Student: The target is the C2 domain of human regulating synaptic membrane exocytosis protein 2: LSGQLSIKLWFDKVGHQLIVTILGAKDLPSREDGRPRNPYVKIYFLPDRSDKNKRRTKTVKKTLEPKWNQTFIYSPVHRREFRERMLEITLWDQARVREEESEFLGEILIELETALLDDEPHWY

The starting nanobody, numbered sequentially, is: QLQLVESGGGLVQAGGSLRLSCTASGSAEGMGWFRQGPGKEREFVAYIRVSSGVTYYADSVKGRFTISRDNAKNTLYLQMNSLKSEDTAVYYCAASEYYPLGLNVWGKGTRVTVSS

The predicted pose of the binder on its target:
């Protein structure tokens, strides 16, 4: 996944919060049958992959350019943790039928130590 | 184009060890291991930033798995110790070629089966 997912990040030092906004995606490939996708995004705050740290956007149906504009908060988060923590952000196409698995479309790992925590949109 | 080839998978008894290798055909900014077990979603295992050597691990593998890289051989390793049946999966090597935040190159995977 390269340059297709728009994300804003910032860190509230006073409130001990990491703020993640999943804005949208662009240039998604259609399915092999030519139909559009039903995209959603999952977030884990590594190294913890438990349900407690899992976040998910809603699914936007029938689009290759989804706009979610959804904000997620991790709290508490302290600056001293940044060297050990990453955001794992994955993009998926939700299956049309419940018995089928969602299709993985791509993955981004963001190291907090070097992250752009400026609350401005960036493409990943 | 950058290509990644995994090797070292196989059958191993629970409690045993196995070392996976991933040879890259070119430069990468970061590299990592992911896995997909039977009936499960792909999950993060470990990652290393090539320039700094900083490593990251999923909680499920901390203390048992070690990611490392031989820069001269352009090869990524995953040393897996104290293996459990839940470690059974296809293991994938992934890399960020240009920008360290996007994993844009994926290997085809190597299968690890942990038997009791």
């Amino acid at each position: 996944l390269s340059g297709q997912l728009s994300i804003k990040l910032w860190f509230d030092k006073v409130g001990h919060q990491l703020i993640v906004t999943i804005l949208g995606a662009k240039d998604l490939p259609s399915r092999e049958d030519g139909r559009p996708r039903n995209p959603y995004v999952k977030i884990y705050f590594l190294p913890d992959r438990s349900d407690k740290n899992k976040r998910r956007t809603k699914t936007v149906k029938k689009t290759l350019e989804p706009k979610w504009n959804q904000t997620f908060i991790y709290s508490p988060v302290h600056r001293r943790e940044f060297r050990e923590r990453m955001l794992e952000i994955t993009l998926w196409d939700q299956a049309r039928v419940r018995e089928e698995e969602s299709e993985f479309l791509g993955e981004i790992l963001i190291e907090l130590e070097t992250a752009l925590l400026d609350d401005e949109p960036h493409w990943y | 184009q950058l290509q990644l080839v995994e090797s070292g998978g196989g059958l191993v008894q629970a409690g045993g060890s196995l070392r996976l290798s991933c040879t890259a055909s070119g430069s990468a900014e970061g590299m990592g291991w992911f896995r997909q077990g039977p009936g499960k979603e792909r999950e993060f295992v470990a990652y290393i930033r090539v320039s700094s050597g900083v490593t990251y691990y999923a909680d499920s593998v901390k203390g048992r798995f070690t990611i490392s890289r031989d820069n001269a051989k352009n090869t990524l390793y995953l040393q897996m110790n104290s293996l459990k049946s839940e470690d059974t999966a296809v293991y994938y090597c992934a890399a960020s070629e240009y920008y360290p935040l996007g994993l844009n190159v994926w290997g085809k995977g190597t299968r690890v089966t942990v038997s009791s």

Tutor: Every structure and binding effect here is computed rather than measured.

Student: Before I order the binder's arginine 49 to tyrosine, is it predicted to hurt binding?

Tutor: Yes, predicted binding suffers badly. Arg49 forms a salt bridge with the target's Glu111, whereas the tyrosine variant finds no reliable docking position. Losing the positive charge may contribute. The starting design remains the incumbent.

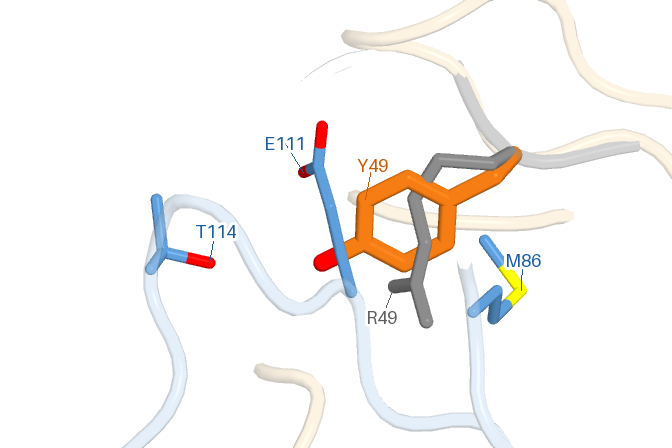
Arginine 49 (gray) to tyrosine (orange), with the target's Met86, Glu111 and Thr114 in blue. These views use one predicted model apiece and draw its polar contacts as dashes; the text follows the consensus of the predictions, so the two can differ.

Student: Does leucine 101 to glutamine strengthen binding?

Tutor: Yes, it is predicted to. Leu101 only grazes the target's Tyr124, while Gln101 hydrogen-bonds to the target's Ser2, so an amide may suit this spot better than a hydrocarbon. This becomes the incumbent.

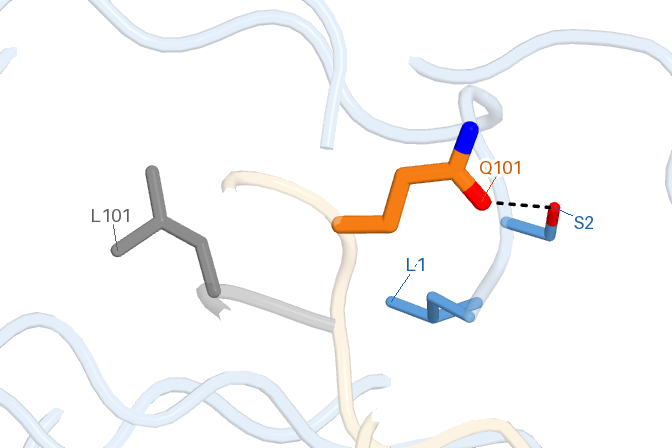
Leucine 101 to glutamine, with the target's Leu1 and Ser2.

Student: With tyrosine 99 to arginine, is binding tighter or looser than the incumbent's?

Tutor: Tighter, in the prediction. Tyr99's hydrogen bonds to the target's Thr114 disappear, and Arg99 finds no lasting partner. However, the binder's Gln101 gains a backbone hydrogen bond with the target's Leu109 and rests against Ile110 beside it, suggesting an indirect benefit. Arg99 is carried forward with Gln101.

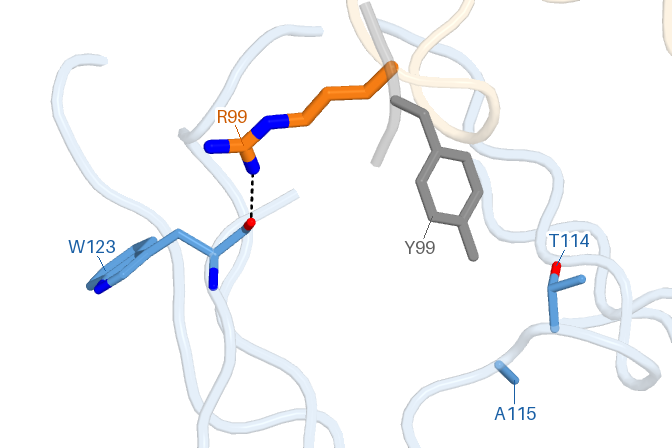
Tyrosine 99 to arginine, with the target's Thr114, Ala115 and Trp123.

Student: Which way does affinity move on reverting glutamine 101 to leucine?

Tutor: Computed affinity moves downward. Leucine keeps the backbone bond but loses glutamine's packing against the target's Leu109, Ile110 and Tyr124. New contacts from the binder's Pro100 and Asn104 apparently fail to compensate, so Gln101 stays.

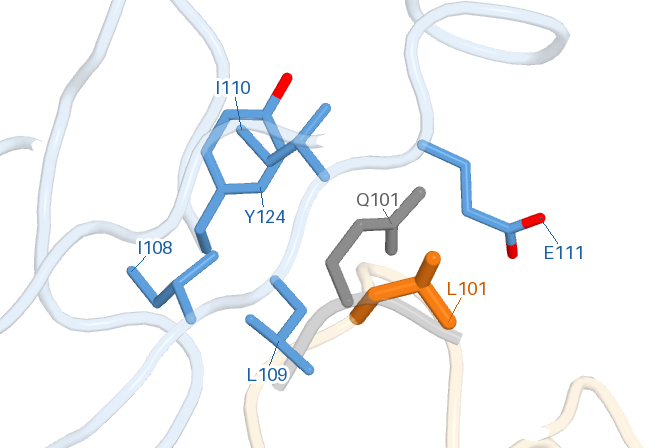
Glutamine 101 to leucine, with the target's Leu109, Ile110 and Tyr124.

Student: Should I expect leucine 103 to tryptophan to leave binding intact, or change it?

Tutor: Expect a large change for the worse. Leu103 lies against the target's Glu107 and Leu109 and shares a backbone hydrogen bond with that glutamate. With tryptophan, no convincing complex emerges, perhaps because the double ring cannot fit against this strand. The incumbent stands.

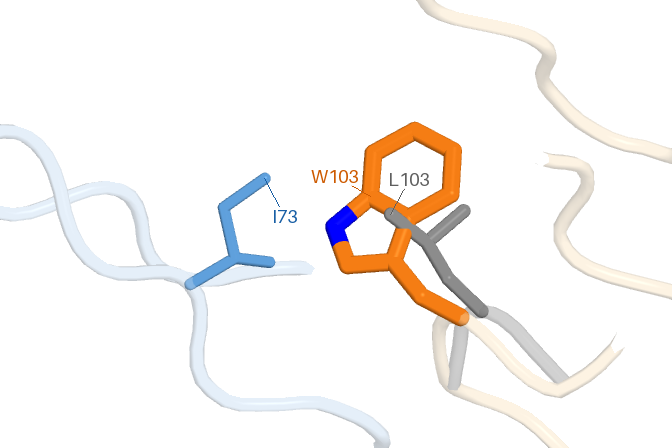
Leucine 103 to tryptophan, with the target's Ile73.

Student: How does arginine 49 to tyrosine alter recognition when made on the present incumbent?

Tutor: Predicted recognition worsens sharply again. Arg49 both touches the target's Glu111 and pairs with its charge, and the tyrosine variant cannot be placed with confidence. The substitutions at 99 and 101 do not appear to make arginine dispensable, and it stays.

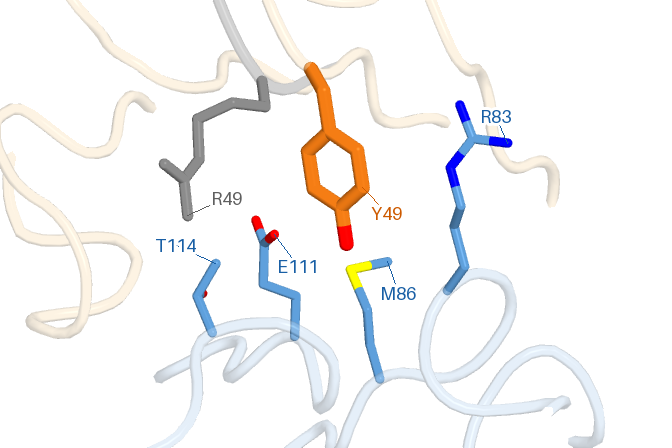
Arginine 49 to tyrosine, with the target's Arg83, Met86, Glu111 and Thr114.

Student: Before glutamine 101 to isoleucine goes on the order sheet, does it hurt binding?

Tutor: Yes, modelled binding suffers. Ile101 touches the target's Ser2 but gives up the backbone bond to its Leu109 and the surrounding packing. Branching close to the backbone may hinder that arrangement. The binder's Arg42 and Trp106 also lose contacts, and Gln101 is kept.

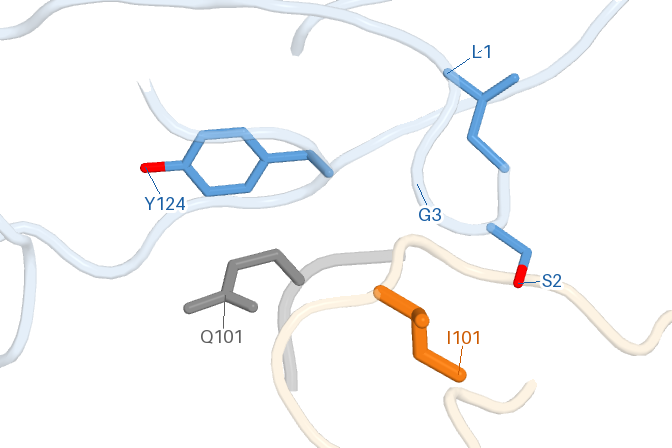
Glutamine 101 to isoleucine, with the target's Leu1, Ser2 and Tyr124.

Student: Does arginine 49 to histidine strengthen binding?

Tutor: No, predicted binding gets far weaker, with no dependable bound arrangement. Histidine is shorter and mostly uncharged, so it probably cannot replace the salt bridge to the target's Glu111. The incumbent is unchanged.

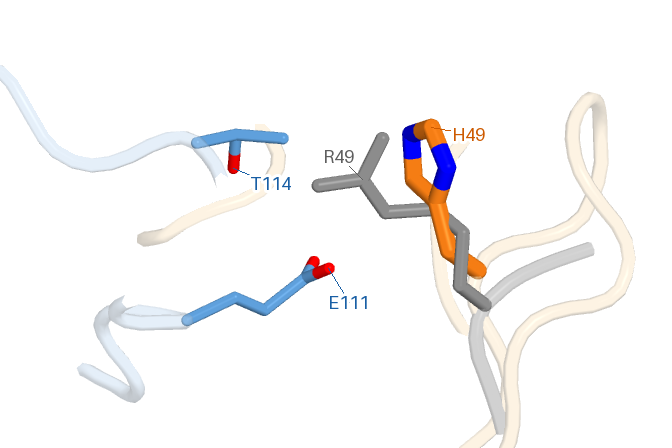
Arginine 49 to histidine, with the target's Glu111 and Thr114.

Student: Does the leucine 103 to tyrosine variant bind more tightly or more loosely than the incumbent?

Tutor: Much more loosely, by prediction. Leucine's fit against the target's Glu107 and Leu109 gives way to an uncertain placement of the binder. As with tryptophan, a rigid ring may crowd the backbone pairing. The substitution is dropped.

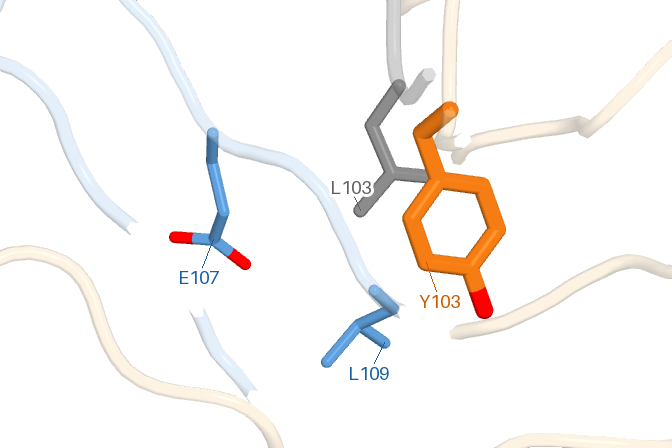
Leucine 103 to tyrosine, with the target's Glu107 and Leu109.

Student: Which direction does affinity take with arginine 49 to lysine?

Tutor: Steeply downward, as computed. Yet lysine keeps the salt bridge and packing with the target's Glu111 and adds a hydrogen bond to its Thr114, so the local contacts do not explain the drop. Elsewhere, the binder's Gln101 loses its backbone bond and Trp106 leaves the target's Glu107. Charge alone seems insufficient, and arginine's reach or shape may matter. Arg49 stays.

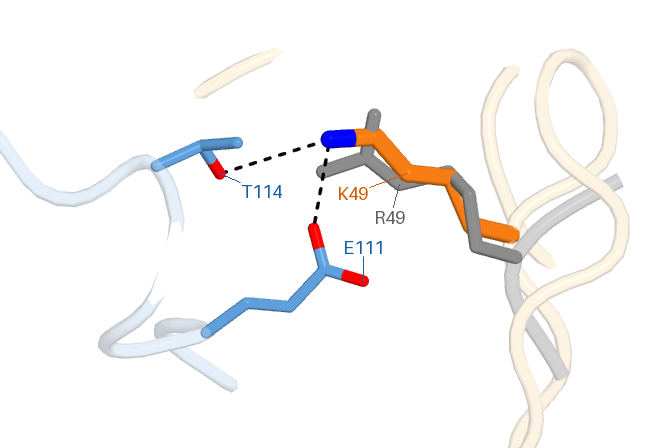
Arginine 49 to lysine, with the target's Glu111 and Thr114.

Student: Should I expect proline 100 to tryptophan to preserve binding or change it?

Tutor: Expect a slight change for the worse. Pro100 has no consistent partner, while Trp100 lies against the target's Thr114, Ala115 and Leu116. But the binder's Gln101 loses its backbone bond to the target's Leu109 and its contact with Ile110, which may outweigh the added surface. The incumbent survives this round.

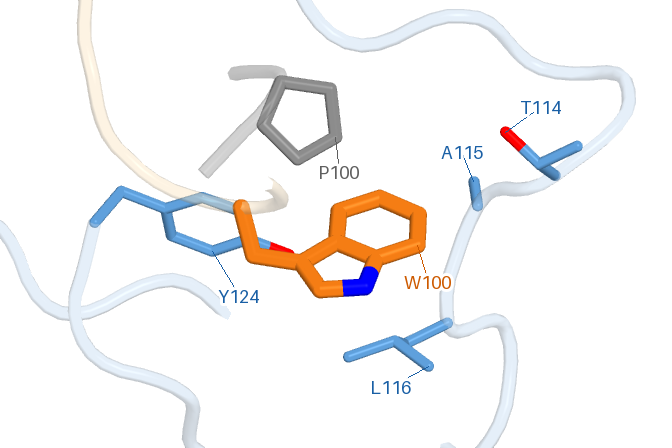
Proline 100 to tryptophan, with the target's Thr114, Ala115 and Leu116.

Student: How does tyrosine 56 to lysine alter recognition?

Tutor: Modelled recognition becomes far worse. Tyr56 sits against the target's Glu84, Met86 and Glu111, hydrogen-bonding to the last. Lysine yields no trustworthy complex despite those nearby acids, suggesting that a positive charge cannot replace the ring and hydroxyl. Tyr56 remains.

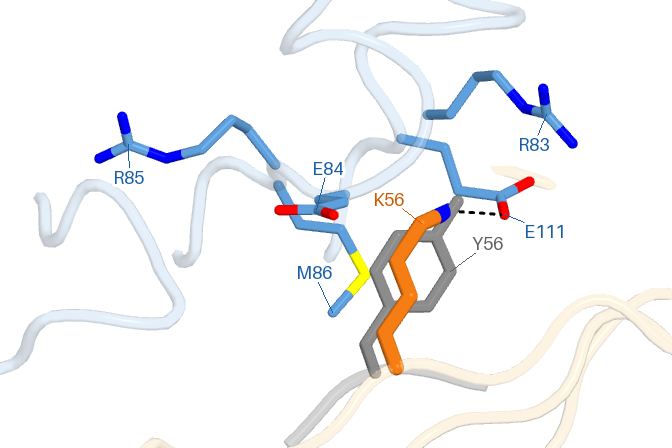
Tyrosine 56 to lysine, with the target's Glu84, Met86 and Glu111.

Student: Before I order glutamine 101 to tryptophan, does it hurt binding?

Tutor: No, it is predicted to be essentially neutral. Trp101 retains the backbone bond to the target's Leu109 and contacts its Ile108 and Tyr124. Combining that bond with packing, as glutamine does and leucine and isoleucine do not, may be what counts. Without a clear gain, the incumbent keeps Gln101.

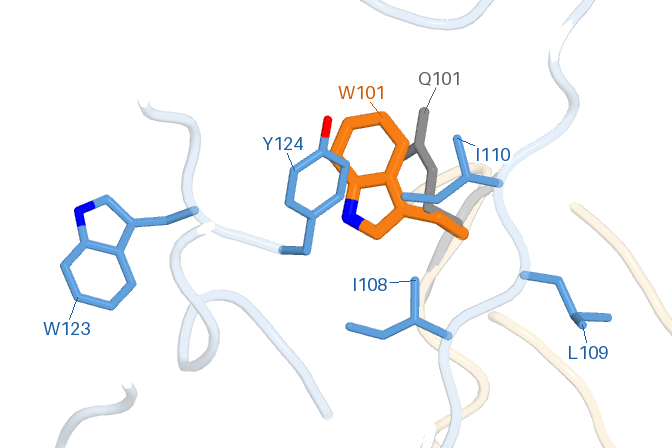
Glutamine 101 to tryptophan, with the target's Ile108, Leu109 and Tyr124.

Student: Does tyrosine 56 to tryptophan strengthen binding?

Tutor: No, computed binding gets much weaker. Trp56 covers the same patch and hydrogen-bonds to the backbone of the target's Arg83, but loses the hydrogen bond to its Glu111. The binder's Asp59 and Gln101 also lose their backbone bonds to the target, so the larger ring may shift the whole interface. Tyr56 is retained.

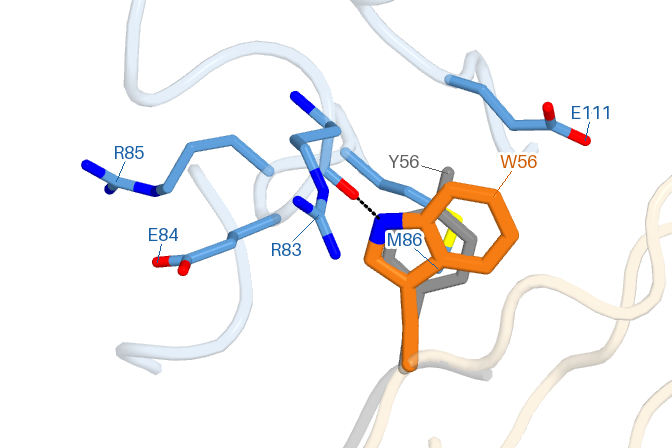
Tyrosine 56 to tryptophan, with the target's Arg83, Glu84, Met86 and Glu111.

Student: Does leucine 103 to methionine make binding tighter or looser than the incumbent's?

Tutor: Tighter, according to the prediction. Met103 keeps the same backbone bond and the same packing against the target's Glu107 and Leu109, so the contacts do not explain the gain. Its flexible, unbranched chain may simply settle more comfortably. This becomes the incumbent.

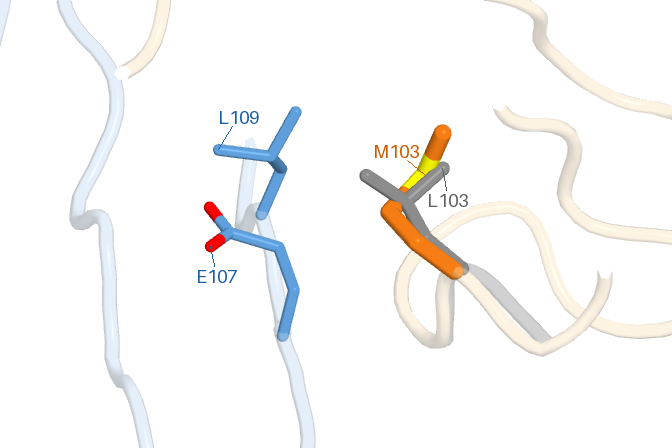
Leucine 103 to methionine, with the target's Glu107 and Leu109.

Student: Which design comes out best overall?

Tutor: The one combining tyrosine 99 to arginine, leucine 101 to glutamine and leucine 103 to methionine. It is predicted to bind far better than the start, with a confidently modelled interface. Its sequence is: QLQLVESGGGLVQAGGSLRLSCTASGSAEGMGWFRQGPGKEREFVAYIRVSSGVTYYADSVKGRFTISRDNAKNTLYLQMNSLKSEDTAVYYCAASEYRPQGMNVWGKGTRVTVSS

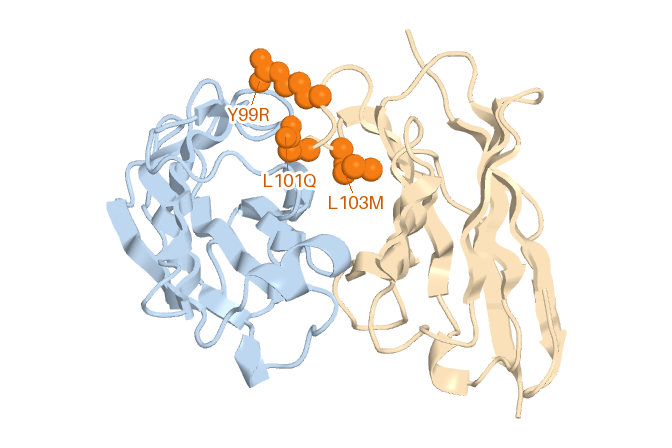
The final complex, with the target pale blue, the binder pale orange and the substituted side chains as orange spheres.

Student: What does this target want from a binder?

Tutor: The predictions favor a close fit along the target's strand from Glu107 to Glu111. Binder positions 101 and 103 pair with its backbone, with glutamine or tryptophan preferred at 101 and methionine ahead of leucine at 103. The target's Glu111 is best served by arginine at binder position 49 and tyrosine at 56. Arginine is favored over tyrosine at 99, and in the final model it hydrogen-bonds to the backbone of the target's Trp123.

Other modelled contacts go untested in these rounds. The binder's Phe44 and Tyr47 cover the target's Met86 and Leu109, and the binder's Glu41 and Glu43 form salt bridges with the target's Lys42 and Arg49, respectively.

The predictions argue against aromatic rings at 103, leucine or isoleucine at 101, lysine or tryptophan at 56, and replacing the binder's Arg49, even with lysine. They also disfavor extra contacts that come at the cost of backbone pairing with the strand.